The target was the Fe-S metabolism protein SufE from Verrucomicrobiota.

Target sequence: MLRVLEPVATSTSLAARRDALLAQLGGFRHSQERLQWLVEQARQRPALAAEWKTEPHRVPGCLASLWLVAEVRGGRCHFQCDSDSQIVRAVAGLLCELYSDTAPGEILALPPDFLEQVGINQHLTANRRNVLSRVWERIRSFAEEQRREQDHANASRS

Starting minibinder sequence: MTEAAKRALVDRLKGLMDDREDERAPDRFERLLDDALRRNPDLDVAALFRIFVDFLNEFEEEVDRRRAAAAR

Predicted starting complex, target first:
Amino acid sequence: MLRVLEPVATSTSLAARRDALLAQLGGFRHSQERLQWLVEQARQRPALAAEWKTEPHRVPGCLASLWLVAEVRGGRCHFQCDSDSQIVRAVAGLLCELYSDTAPGEILALPPDFLEQVGINQHLTANRRNVLSRVWERIRSFAEEQRREQDHANASRS
Amino acid sequence: MTEAAKRALVDRLKGLMDDREDERAPDRFERLLDDALRRNPDLDVAALFRIFVDFLNEFEEEVDRRRAAAAR
Repeated sequence: MLRVLEPVATSTSLAARRDALLAQLGGFRHSQERLQWLVEQARQRPALAAEWKTEPHRVPGCLASLWLVAEVRGGRCHFQCDSDSQIVRAVAGLLCELYSDTAPGEILALPPDFLEQVGINQHLTANRRNVLSRVWERIRSFAEEQRREQDHANASRS
Repeated sequence: MTEAAKRALVDRLKGLMDDREDERAPDRFERLLDDALRRNPDLDVAALFRIFVDFLNEFEEEVDRRRAAAAR
């Protein structure tokens, strides 16, 4: 859990979590401090169980292995990931944690453009600079699918 | 990790900086760093991340120099 980012209750909005994350990342003066913090946050996250490290969950386009699992609980999306690169795992995990426990419409309203503004890609090799976009594509696609399911449910009630 | 083991890791990582013209050097650097992080969960890696960031900056400068030379 990103306790440093969320000093208040765990049911905060995505926009509030985004603002807290920006404040955290913007407080670092040097790139290595930001990277160190990202890796330390990732070390506190549980590894993805081996049964989920399968081809359907593979995020393509990265030299490092990267898996992402998405699910819905109580109308809210949840994401987990893992990678054989600790740096890729840190960046992908940050996105997964940010967008977890979030309604599909809320996710779709807030793409992660703000992370480019704080220079997260500067911590990646050239071969891995697309991690943010690859992970976002999977999160957005899942949220769009879930919103369509919600829209069908709402239409059925009329 | 002992101070001697840490110094040896730093020396290996700095050795990869000398190979920065090799397109695969960034991946080798990251694999060594990833291995160290995985094997040493309590490792304070501030110095190692500084070396990694310096490597990435120097690698990108070398790529830019090669592009400029090829344009002549």

All structures and binding changes were computed rather than measured, and reflect how a predictive model judged each mutant's interface.

The binder bearing proline 26 to leucine, leucine 37 to lysine, valine 45 to threonine and arginine 50 to glutamate was predicted to engage the target less tightly than the starting design. Neither could be placed reliably on SufE, so no contacts explained the difference. The replacements were dropped.

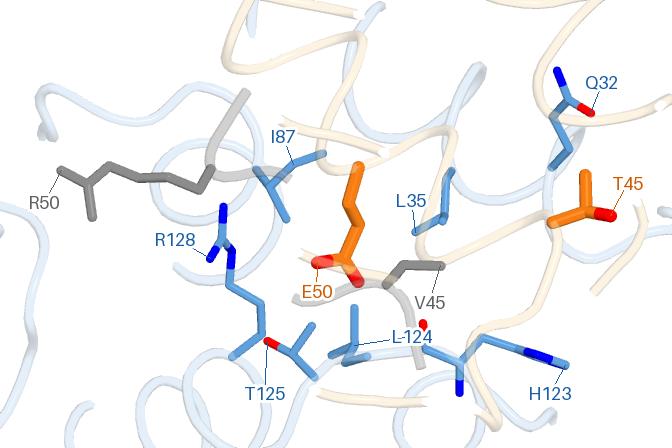
Arginine 50 to glutamate and valine 45 to threonine, with the old binder overlaid on the new pose (old side chains gray, new orange) and target residues, including Gln32, Leu35 and Ile87, in blue. Here and below, any dashes link polar atoms that lie close in one sampled model; only those that persist from model to model count as bonds in the text.

The next mutant, leucine 9 to isoleucine, was computed to be a likely better binder and became the best design so far. It adopted a defined pose, although Ile9, in helix 1, made no lasting target contact. The branched side chain may have acted through the binder's own packing.

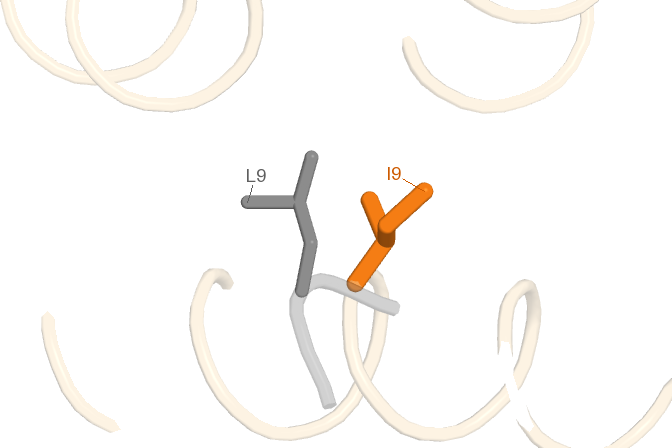
Leucine 9 to isoleucine, overlaid on the new pose, with no target residue nearby.

The mutant with aspartate 27 to glutamate, leucine 43 to isoleucine and aspartate 54 to proline, modelled on the target, seemed a stronger binder and was kept. In helix 2, Glu27 still lay against target Thr125 but lacked the aspartate's hydrogen bonds to Thr125 and Asn127. Loop residue 43 retained its backbone hydrogen bond to target Arg43, and residue 54 stayed outside the interface. These contacts did not explain the gain.

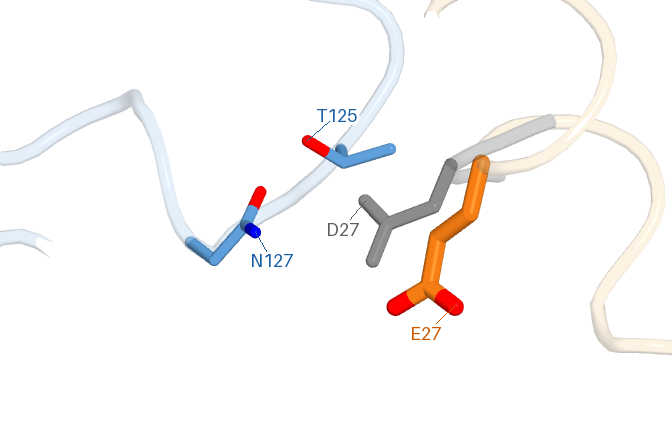
Aspartate 27 to glutamate, with target Thr125 and Asn127.

The binder bearing proline 26 to arginine, arginine 31 to aspartate, arginine 39 to glutamate and glutamate 58 to arginine was predicted to bind more tightly, and all four were carried forward. Residue 31, previously unengaged, formed a salt bridge with target Arg128, while binder Glu30 stopped packing there. Residue 26 went from grazing target Thr125 to grazing Ser31 and Gln122; the other two made no stable contact. Pairing an acid with Arg128 plausibly helped, but that replacement was not tested alone.

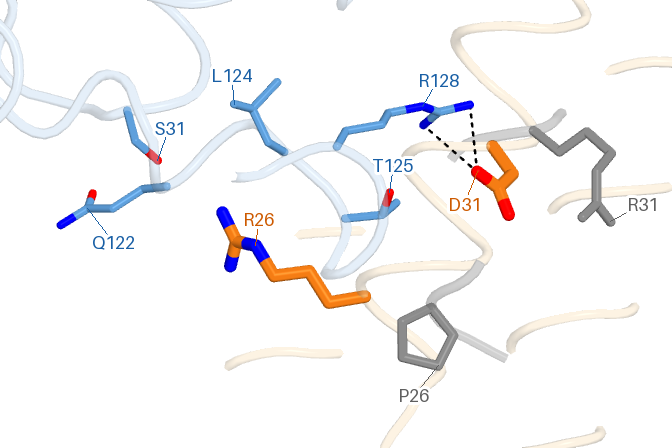
Proline 26 to arginine and arginine 31 to aspartate, with target Ser31, Gln122, Thr125 and Arg128.

Glutamate 21 to aspartate gave, by prediction, a probably better binder and was retained. This loop position held no target contact in either form, but binder Glu30 now packed against target Ile87, Leu124 and Arg128. The shorter side chain may have helped seat the adjoining helix 2.

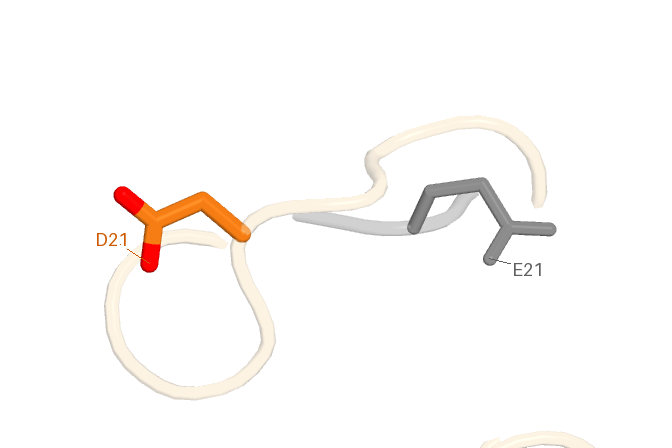
Glutamate 21 to aspartate, overlaid on the new pose, with no target residue nearby.

The mutant with glutamate 27 to serine, leucine 37 to glutamine and isoleucine 43 to glutamine appeared far weaker when modelled and was discarded. Ser27 still met target Thr125, but Gln43 lost a faint contact with target Arg43. Leu37 had packed against target Val39 and Gln86 and bonded to Arg43 through its backbone, whereas Gln37 merely brushed Gln86. The pose shifted, and binder Asp34 parted from target Ile87. Losing the nonpolar leucine may have loosened helix 2.

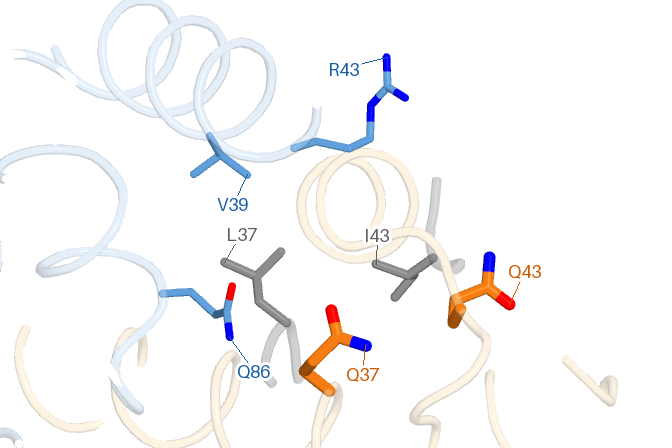
Leucine 37 and isoleucine 43 each to glutamine, with target Val39, Arg43 and Gln86.

The binder bearing leucine 32 to valine was predicted to bind about as tightly as the best design so far and was not adopted. Neither side chain engaged the target from this helix 2 position, and losing the contact between binder Glu30 and target Ile87 had little apparent cost.

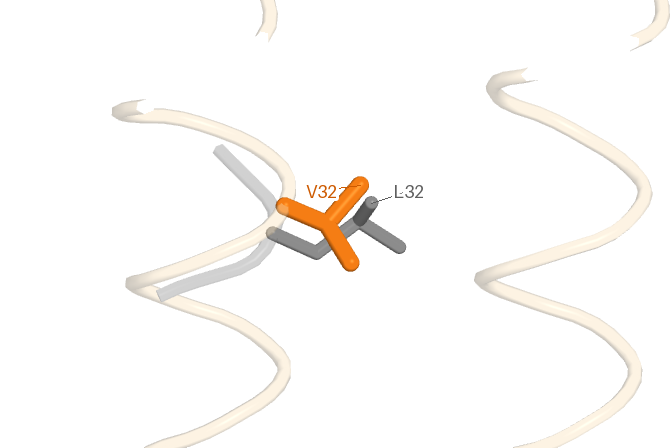
Leucine 32 to valine, with no target residue nearby.

Arginine 26 to serine, leucine 33 to isoleucine and asparagine 40 to glutamine together gave what was computed to be a far worse binder, which was set aside. All three positions kept their glancing contacts. Binder Asp34 gained packing against target Gln86, while binder Glu30 lost packing against target Ile87 and Arg128. Helix 2 may have sat less well, though these small changes hardly explained so large a drop.

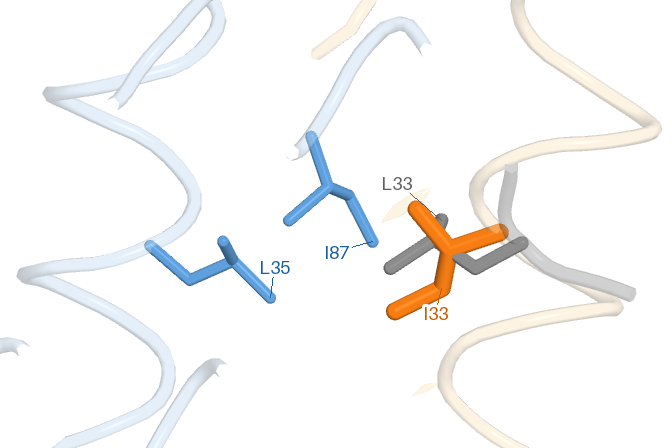
Leucine 33 to isoleucine, with target Leu35 and Ile87.

The mutant with glycine 15 to serine, glutamate 27 to arginine, alanine 46 to glutamate and phenylalanine 49 to leucine seemed much weaker in the modelled complex and was dropped. Residue 15 remained unengaged, and Arg27 left target Thr125 to graze Leu63. In helix 3, Glu46 pressed against target Gln36, and Leu49 kept the phenylalanine's partners, Leu35 and Gln36. Losing the broad aromatic ring, or placing an acid near target Glu40, could have contributed.

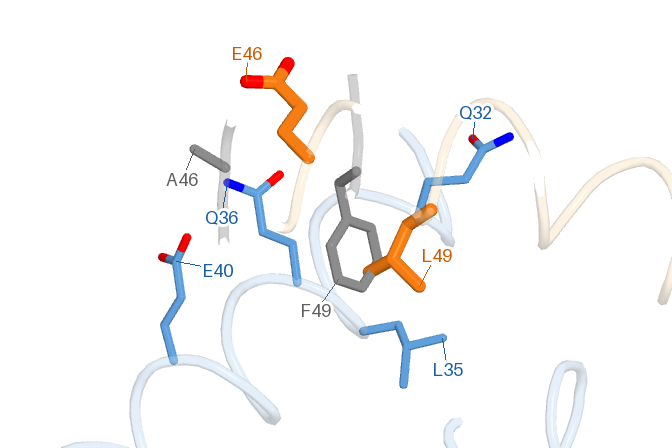
Phenylalanine 49 to leucine and alanine 46 to glutamate, with target Gln32, Leu35, Gln36 and Glu40.

The binder bearing glutamate 27 to arginine and asparagine 40 to aspartate was expected to bind about as tightly as the best design so far, which stayed unchanged. Here Arg27 preserved the packing against target Thr125, and the Asp40 backbone bonded to target Arg43, which asparagine had only skimmed. Unless Asp40 compensated, Arg27 alone was unlikely to explain the preceding mutant's decline.

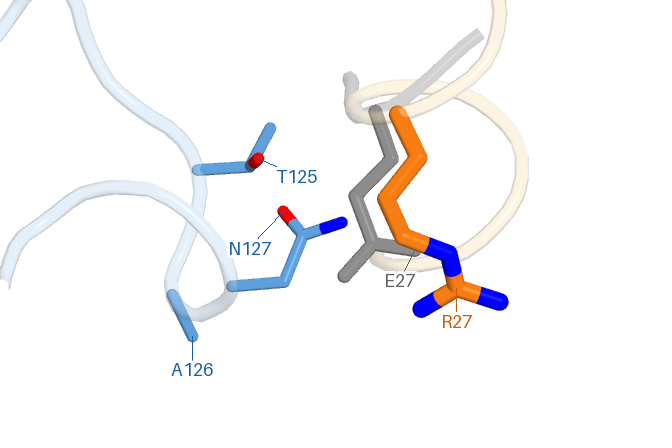
Glutamate 27 to arginine, with target Thr125, Ala126 and Asn127.

Glutamate 23 to aspartate gave, by prediction, a probably worse binder and was not kept. Glu23, early in helix 2, had lightly touched target Thr125 and Arg129. Aspartate carried the same charge but apparently lacked the reach, and binder Glu30 also lost its packing against target Leu124.

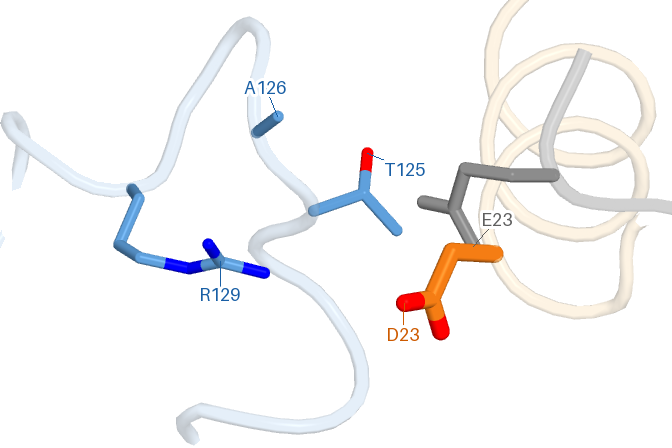
Glutamate 23 to aspartate, with target Thr125, Ala126 and Arg129.

The mutant with glutamate 30 to asparagine, leucine 37 to arginine and valine 53 to methionine looked far weaker when modelled and was rejected. It docked differently. Glu30 had hydrogen-bonded to target Thr125 and formed a salt bridge with Arg128, whereas Asn30 lay against target Arg43. Arg37 held no target contact, and residue 53 moved from target Gln32 to Leu35. Replacing two helix 2 anchors at once probably undid the earlier pose.

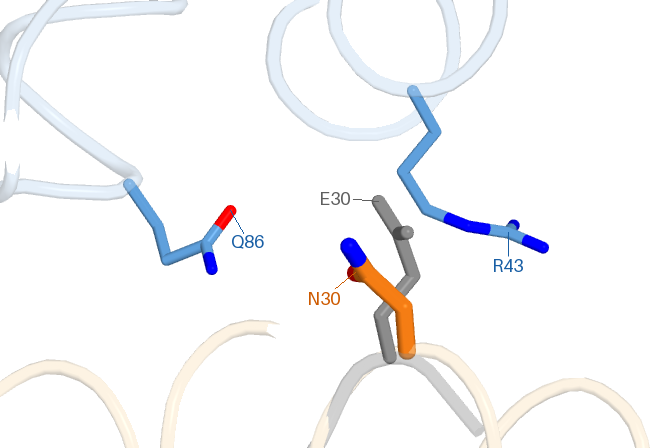
Glutamate 30 to asparagine, overlaid on the new pose, with target Arg43 and Gln86.

The binder bearing glutamate 23 to isoleucine, leucine 37 to alanine, alanine 46 to leucine and phenylalanine 49 to isoleucine was predicted to bind much less tightly and was discarded. Leu46 and Ile49 both reached target Val39, but Ala37 lost it, and Ile23 made no lasting contact. The pose shifted, costing binder Glu30 its packing against target Leu124 and Thr125. Extra contact along helix 3 apparently could not offset the losses along helix 2.

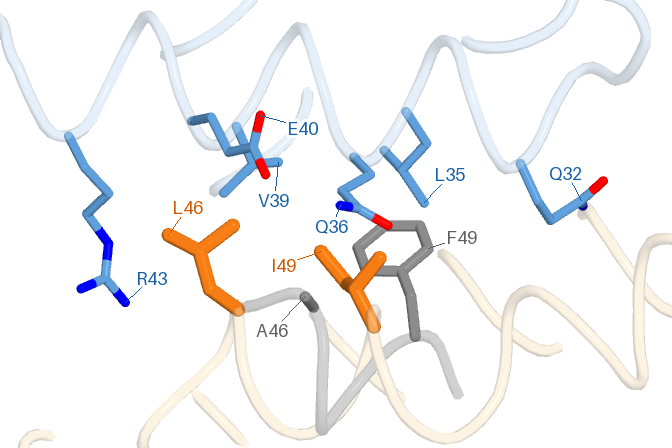
Phenylalanine 49 to isoleucine and alanine 46 to leucine, with target Leu35, Gln36, Val39, Glu40 and Arg43.

Valine 45 to serine was computed to give a far worse binder and was left out. Val45, in helix 3, had nestled against target Val39, Glu40 and Arg43. Serine offered only a hydrogen bond to Glu40, and the backbone of binder Pro41 lost its bond to Arg43. This single replacement suggested that nonpolar packing mattered more here than a polar bond competing with water.

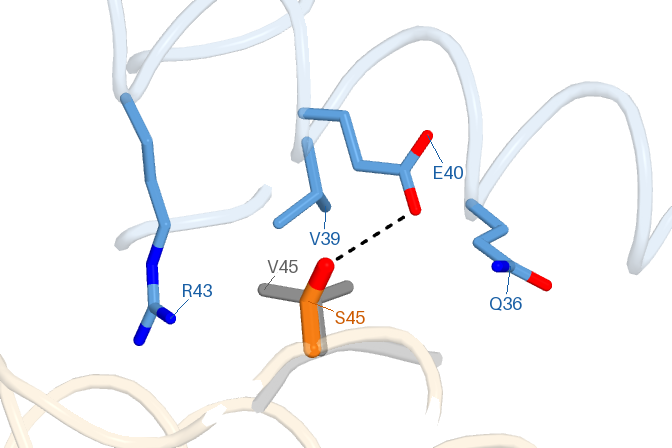
Valine 45 to serine, with target Gln36, Val39, Glu40 and Arg43.

The mutant with aspartate 34 to lysine, leucine 37 to tyrosine, alanine 46 to histidine and phenylalanine 49 to tyrosine seemed far weaker in modelling and was dropped. It had no dependable placement on SufE. Asp34 had hydrogen-bonded to target Ser85 and the backbone of Gln86 and Ile87, and had paired with Arg128. Lysine could not accept those bonds and would likely repel Arg128, though the three bulkier ring side chains may also have crowded the interface.

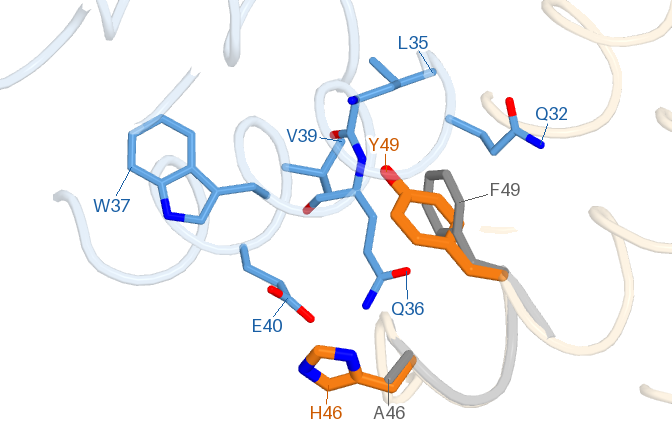
Phenylalanine 49 to tyrosine and alanine 46 to histidine, overlaid on the earlier pose, with target Leu35, Gln36, Val39 and Glu40.

The binder bearing aspartate 22 to glutamate and glutamate 30 to lysine was predicted to engage the target more tightly, and both replacements were kept. Residue 22 stayed outside the interface. Lys30 gave up the glutamate's bonds to target Thr125 and Arg128, instead hydrogen-bonding to the backbone of Gln122 and Leu124 and lying along His123, Leu124 and Thr125. Binder Glu27 gained a bond to the backbone of target Ala126, and binder Leu33 settled against target Leu35. Lysine's long chain and amine probably suited the backbone carbonyls, although it approached the positive target Arg129, binder Asp31 lost its salt bridge, and binder Asp34 lost its bond to target Ile87.

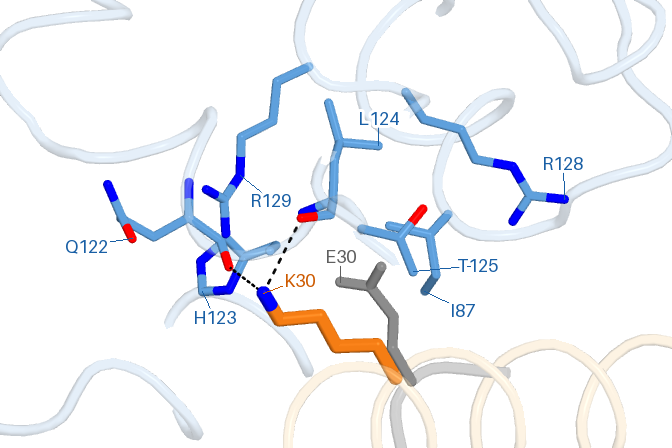
Glutamate 30 to lysine, with target Gln122, His123, Leu124, Thr125, Arg128 and Arg129.

This mutant was the best overall, with a confidently modelled interface and far better predicted binding than the start: MTEAAKRAIVDRLKGLMDDRDEERARERFKDLLDDALRENPDIDVAALFRIFVPFLNRFEEEVDRRRAAAAR

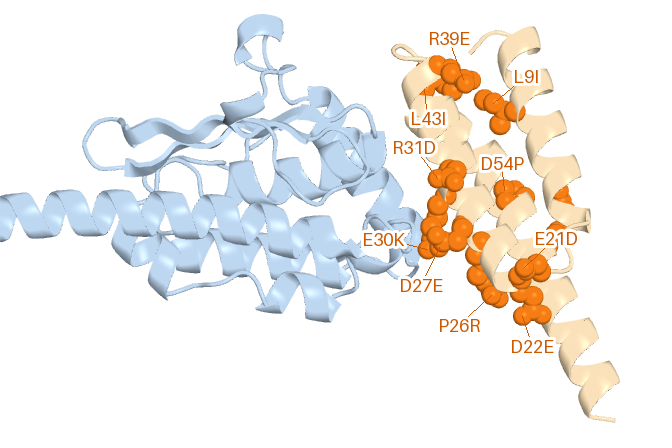
The final complex, with the target pale blue, the binder pale orange and side chains differing from the start as orange spheres.

The predictions favored nonpolar binder side chains along the target helix from Gln32 to Arg43: Leu33, Leu37, Val45, Phe49 and Val53, with the clearest evidence for Val45. The binder backbone at 37, 41 and 43 bonded to target Arg43, and binder Asn57 to target Gln32. Elsewhere they favored polar partners: an aspartate at 34 for target Ser85, Gln86 and Arg128, and long side chains at 27 and 30 for target residues 122 to 126, where glutamate and lysine, respectively, bonded to the backbone. They disfavored serine at 45, a shorter acid at 23, and every combination that replaced Asp34, Leu37 or Phe49, although none of those three was changed alone.